The surface this binder covers is a largely nonpolar groove, formed by strands and helices with a few charged residues at its edges, on an antibiotic biosynthesis monooxygenase from Alphaproteobacteria.

Target sequence: MTLGIVATLKVKPGKEAEFEAVFRDLQAQVKAHEPGALQYEVFKSKANASTYVVMEQYKSEADLAAHRTTPHMAAAGPKLGAVLDGRPGIELLDKL

Starting design, a helical minibinder of 64 residues: SEEEEEEIEKMVEYAVRFQGYITLDPLAELKGLDDEEYEEMIEEYKEELREELRKMLKEKKKKQ

Backbone model:
Amino acid sequence: MTLGIVATLKVKPGKEAEFEAVFRDLQAQVKAHEPGALQYEVFKSKANASTYVVMEQYKSEADLAAHRTTPHMAAAGPKLGAVLDGRPGIELLDKL
Amino acid sequence: SEEEEEEIEKMVEYAVRFQGYITLDPLAELKGLDDEEYEEMIEEYKEELREELRKMLKEKKKKQ
């Protein structure tokens, strides 16, 4: 049962380059080391300033759980948390 | 050291602002956790993160 997540992240104005650099590396690390993460891609909103959307798919709930504790998430999480502007929006999805 | 532990706790706080919403909230929803169970999941995540961050600091020192 493939799970989908759409996360909307707002970044502190002026911190966009830092967010992008960290997330580009994170995206590459997820792709390289998490076979259960079928999609993990960051997009920059065209309409909303300093806003990014992460599109994620996981093979299972267990693969989503494994994602949280990886070394690359531990490395990136503090850096990303420092530049976020407010609470991320999250939508959990079932893949058809 | 005490300075390293203080830095780790600061990093944990920042990481929770990211991971708490993007990963732990959907996990709690999938598992049907109540508030107490969710708080327990957050604390478990924090402890696992502390261990990983300590390893990263030790690996960094070995390469210096």
């Amino acid at each position: 049962m493939t799970l989908g997540i759409v996360a909307t992240l707002k970044v502190k104005p002026g911190k966009e380059a830092e967010f992008e650099a960290v997330f580009r590396d994170l995206q590459a690390q997820v792709k390289a080391h998490e076979p259960g993460a079928l999609q993990y891609e960051v997009f920059k909103s065209k309409a909303n300033a300093s806003t990014y959307v992460v599109m994620e798919q996981y093979k299972s709930e267990a693969d989503l759980a494994a994602h949280r504790t990886t070394p690359h998430m531990a490395a990136a999480g503090p850096k990303l948390g420092a530049v976020l502007d407010g609470r991320p929006g999250i939508e959990l999805l079932d893949k058809l | 050291s005490e300075e390293e532990e203080e830095e780790i706790e600061k990093m944990v706080e920042y990481a929770v602002r990211f991971q708490g919403y993007i990963t732990l909230d959907p996990l709690a929803e999938l598992k049907g956790l109540d508030d107490e169970e969710y708080e327990e999941m957050i604390e478990e995540y924090k402890e696992e993160l502390r261990e990983e961050l300590r390893k990263m600091l030790k690996e960094k020192k070995k390469k210096q």

All structures and outcomes here come from computation, and none from an assay. Each step alters the working design, meaning the best so far, and is compared with it. Substitutions are always in the binder.

Problem: P26, in the binder's first helix, rests on target strand residues I5, I90 and L92. How does P26A alter recognition of the target?

Solution: Predicted recognition improves, and P26A is kept. Alanine retains only target I5, but binder F18 gains target L9 and L26, and binder Q19 now packs against target R68. Removing a proline may relax the helix and seat its other side chains better.

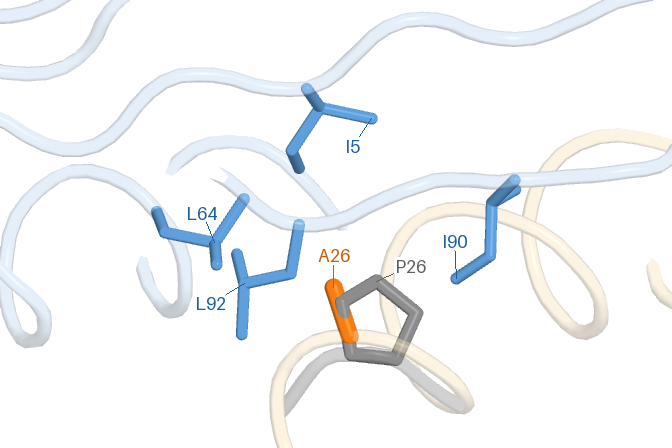
P26A, with the old side chain gray, the new one orange, and target I5, L64, I90 and L92 blue. Each close-up shows one of several predicted models, with close polar atoms joined by dashes; the discussion ignores those that don't recur across predictions.

Problem: Binder L24, in the first helix, lies against target R68. Does L24I leave binding unchanged?

Solution: Yes, predicted binding is about the same, and leucine stays. Isoleucine only grazes R68, which suggests that this contact contributes little.

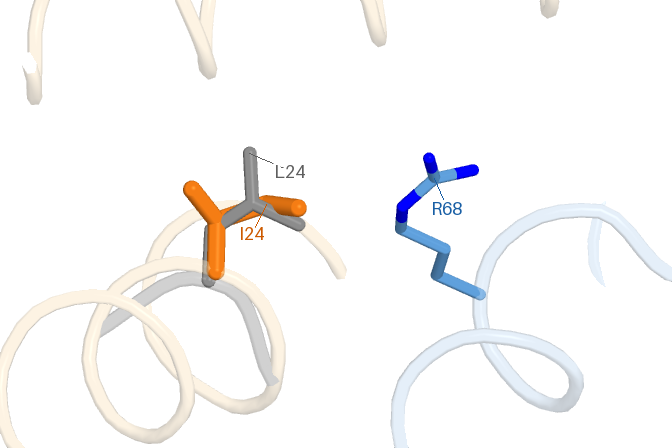
L24I beside target R68.

Problem: Binder F18, in the first helix, sits among target L9, F23, L26, M73, L80 and L84. Does the F18M variant hold on as well as the working design?

Solution: Yes, it is predicted to hold about as well, and F18 stays. Methionine reaches only target F23, L80 and L84, but its flexible, nonpolar chain may fill enough of the pocket in this design.

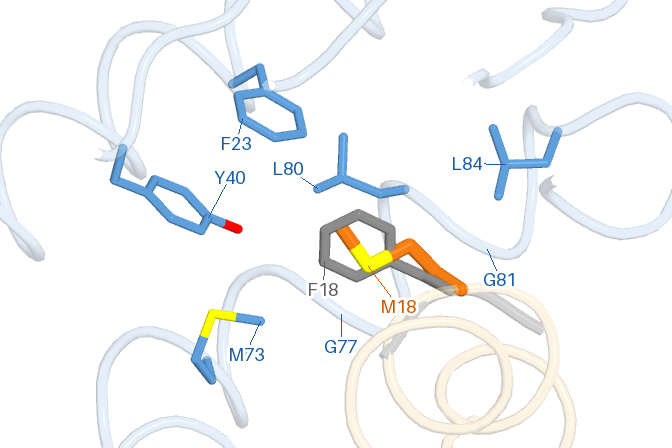
F18M among target residues including F23, M73, L80 and L84.

Problem: Binder E52, in the second helix, touches target P71 and A74. Should E52M be considered a gain-of-binding variant?

Solution: Yes, it gains predicted binding and joins the working design. Methionine keeps both contacts and adds target T69 and T70. An uncharged chain probably lies along this stretch more easily than a carboxylate, which is costly to remove from water.

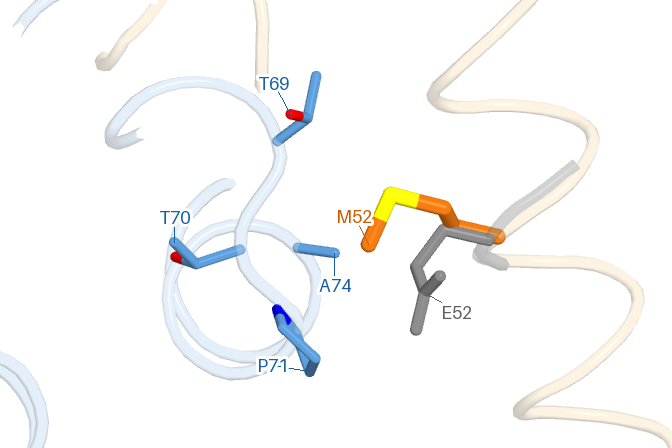
E52M with target T69, T70, P71 and A74.

Problem: Binder L24 still leans on target R68. If L24I is introduced with M52 in place, is binding predicted to drop?

Solution: No, it is predicted to stay level, and the working design stands. Contact with R68 again becomes marginal, apparently at little cost.

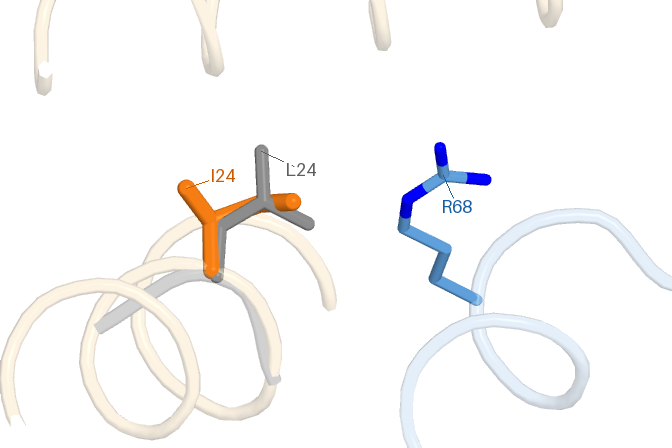
L24I and the neighbouring target residue R68.

Problem: Binder Y14, in the first helix, covers target P78, G81 and A82. What change in predicted affinity results from Y14Q?

Solution: Predicted affinity holds steady, and tyrosine stays. Glutamine covers the same residues, while binder R17 gains a hydrogen bond to the backbone of target G81. The aromatic ring seems dispensable here.

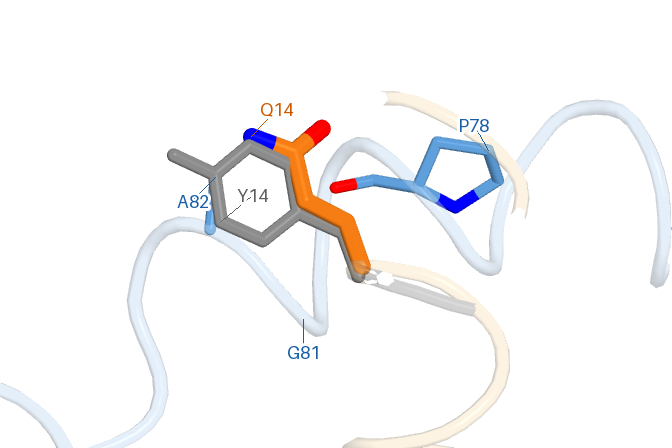
Y14Q against target P78, G81 and A82.

Problem: In the binder's first helix, R17 skims target G81, L84 and P88, and K31 forms a salt bridge with target E61. In the second, L49 touches target A74, and M52 spans target T69, T70, P71 and A74. How does R17Q/K31R/L49F/M52Q alter recognition?

Solution: Predicted recognition worsens, and the set is dropped. Q17 meets target G81 and L84 and hydrogen bonds to the G86 backbone, R31 keeps the salt bridge, and F49 adds target P78. Q52, however, retains only a faint contact with A74. Losing the methionine's packing is a plausible cause, though no substitution is isolated.

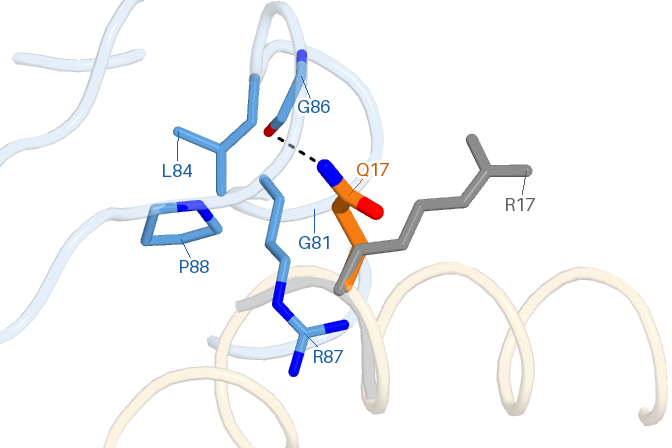
R17Q with target G81, L84, G86, R87 and P88.

Problem: Binder L53, in the second helix, scarcely reaches target A74. Does L53Y leave binding unchanged?

Solution: Yes, modelled binding is about the same, so L53Y is not adopted at this step. Tyrosine hydrogen bonds to the A74 backbone and rests on target A74 and P78. Binder A15 and L49 lose contact with P78 and A74 respectively, so gains and losses may cancel.

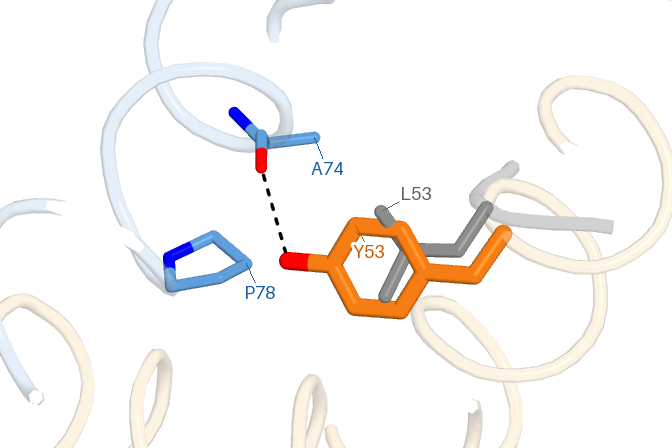
L53Y beside target A74 and P78.

Problem: Binder F18 occupies the pocket lined by target L9, F23, L26, M73, L80 and L84. Does the F18S variant hold on as well?

Solution: No, it is predicted to hold less well and is set aside. Serine hydrogen bonds to the backbone of target G77 but packs only against L80 and L84. The polar bond probably cannot repay the loss of buried nonpolar surface.

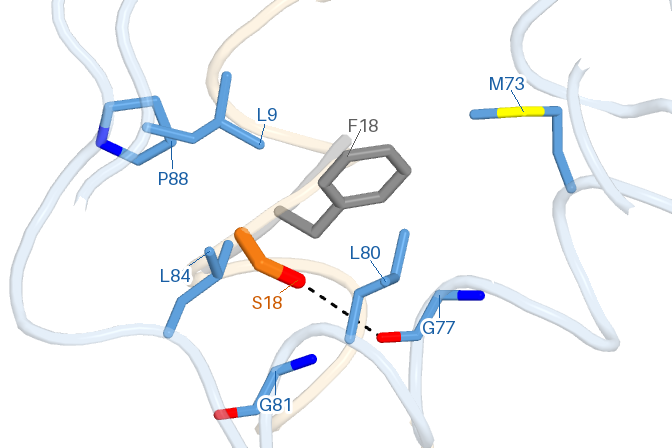
F18S with target residues including L9, G77, L80 and L84.

Problem: Binder L27, in the first helix, contacts target helix residues L64 and A65. Is L27F a gain-of-binding variant?

Solution: No, it loses predicted binding, and leucine stays. Phenylalanine keeps both contacts and adds target E61, so the contacts do not explain the loss.

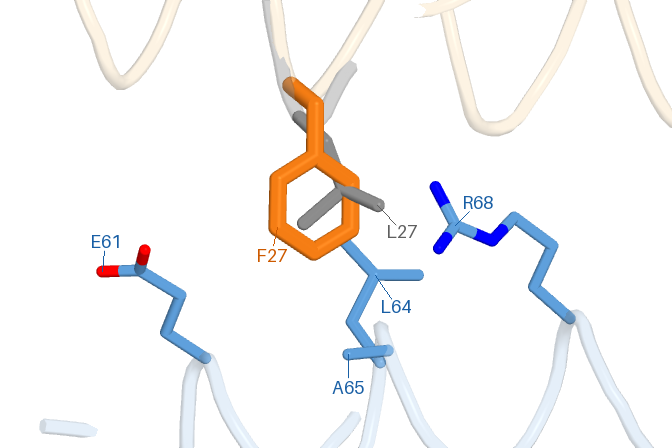
L27F with target E61, L64, A65 and R68.

Problem: In the binder's first helix, Q19 hydrogen bonds to the backbone of target R68 and touches R68 and M73, while E29 lies on target L92. With Q19F/E29I, is binding predicted to drop?

Solution: Yes, it is predicted to drop sharply, and neither is kept. I29 still touches L92. F19 meets target M73 and G77 but cannot form the hydrogen bond, and binder F18 loses M73. Replacing a polar anchor with a bulky ring is a likely cause, although E29I may contribute.

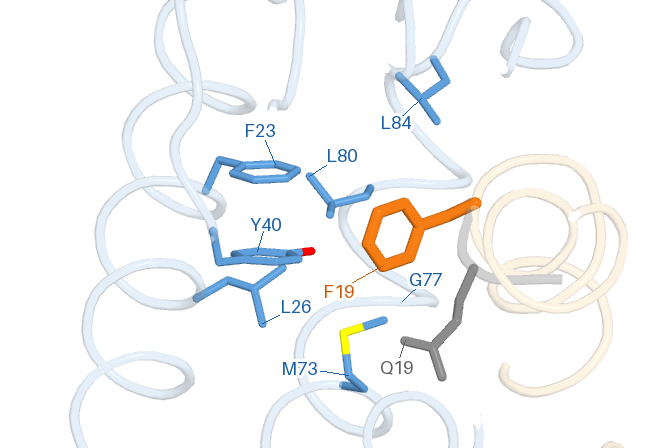
Q19F with target residues including F23, M73, G77 and L80.

Problem: Binder K31 packs against target E61 and forms a salt bridge with it, and binder Y45, in the second helix, rests on target R68. Does K31R/Y45F hold on as well as the working design?

Solution: Yes, it is predicted to hold even better, and both are carried forward. R31 keeps the salt bridge without the packing, and F45 stays on R68. These contacts offer no clear reason for the gain, and neither substitution can be credited alone.

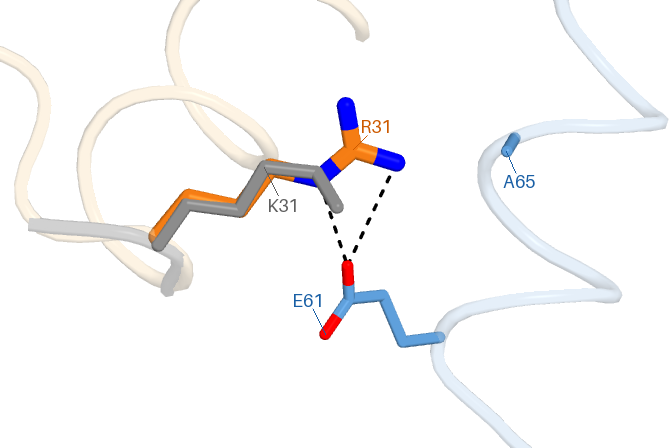
K31R near target E61 and A65.

Problem: In the binder's first helix, A15 touches target G77 and P78, R17 lies near the like charge of target K12, and Q19 bonds to the target's R68 backbone and touches M73. Binder L53 meets target A74. How does A15N/R17M/Q19N/L53Y alter recognition?

Solution: Predicted recognition improves, and all four are kept. N15 stays on G77 and hydrogen bonds to the target's M73 backbone, M17 settles on target G81 and L84, and N19 preserves the glutamine's contacts. Y53 bonds to the A74 backbone and covers A74 and P78. Added backbone bonds and relief of charge repulsion may both help. The gain belongs to the set, since L53Y alone is neutral in an earlier design.

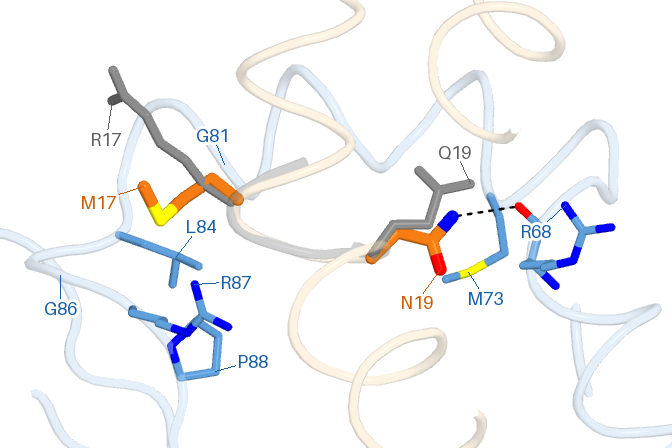
R17M/Q19N with target residues including R68, M73, G81 and L84.

Problem: Binder F18 still contacts target L9, F23, L26, M73, L80 and L84. Does F18I leave binding unchanged?

Solution: No, predicted binding goes down, and F18 stays. Isoleucine picks up target G77 but loses F23, L26 and M73. Though nonpolar, it is probably too short to fill the pocket.

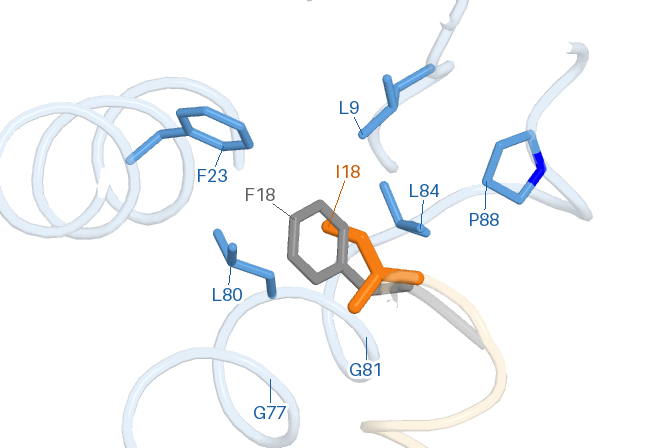
F18I with target residues including L9, F23, G77, L80 and L84.

Problem: Binder F18 fills that same pocket, A26 touches target I5, E29 touches target L92, and E48, in the second helix, forms a salt bridge with target R68. Does F18S/A26E/E29A/E48M hold on as well?

Solution: No, it is predicted to hold far less well and is discarded. The binder cannot be placed reliably, so its new contacts are unknown. F18S is unfavourable alone in an earlier design, and a charge beside I5 and removal of the salt bridge may add to the cost.

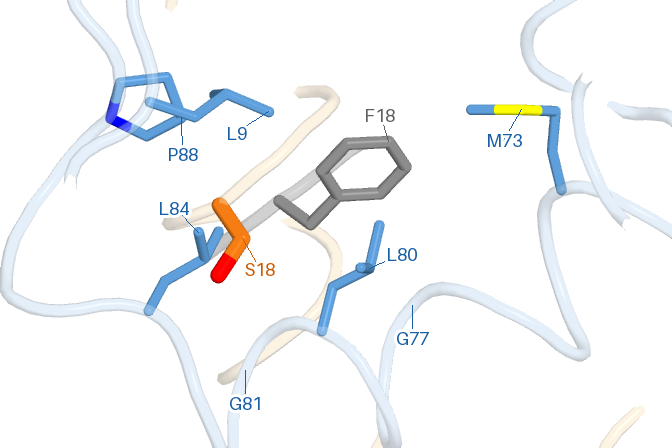
F18S with target residues including L9, M73, L80 and L84.

Problem: Binder F18, now flanked by M17 and N19, touches target L9, F23, L26, M73, L80 and L84. Is F18M a gain-of-binding variant here?

Solution: No, it loses predicted binding, and phenylalanine stays. Methionine gives up target L9 and L26. It also loses these in the earlier, neutral step, so the contacts do not explain the difference; tolerance seems to depend on the surrounding design.

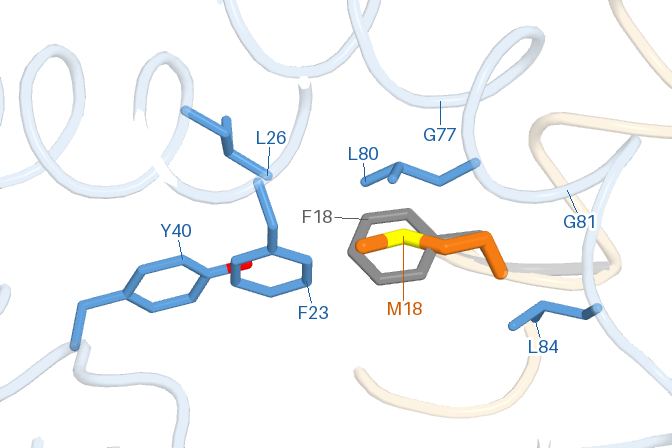
F18M with target residues including F23, L26, L80 and L84.

The best design overall carries A15N/R17M/Q19N/P26A/K31R/Y45F/E52M/L53Y and is predicted to bind far better than the start.

Final sequence: SEEEEEEIEKMVEYNVMFNGYITLDALAELRGLDDEEYEEMIEEFKEELREMYRKMLKEKKKKQ

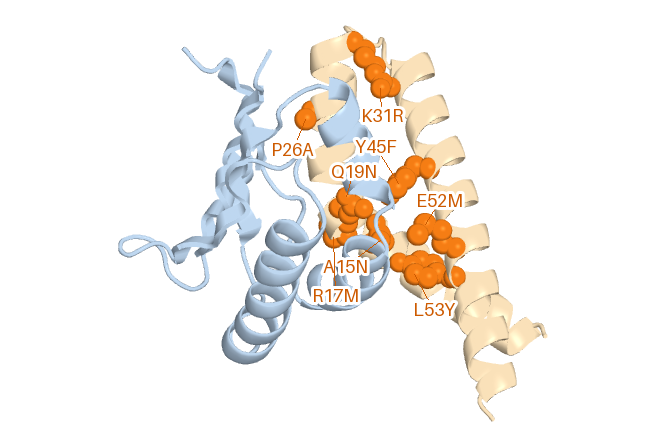
The final complex, with the target pale blue, the binder pale orange, and side chains that differ from the start as orange spheres.

The predictions favor a first helix that fills the target's nonpolar pocket with phenylalanine at binder position 18, with alanine in place of proline at 26 and leucine at 27. Amides at 15 and 19 bond to target backbone and methionine at 17 adds packing, though their support comes from a combined step. In the second helix, methionine is favored at 52, near target T69, and the best design also carries F45 and Y53. Salt bridges join binder D25, R31 and E48 to target R87, E61 and R68 respectively, while binder positions 14 and 24 tolerate the alternatives tried.

The predictions disfavor serine or isoleucine at 18, where methionine is at best neutral, and phenylalanine at 27. Less directly, the combined steps argue against losing the backbone hydrogen bond at 19, putting glutamine at 52, or placing a charge at 26.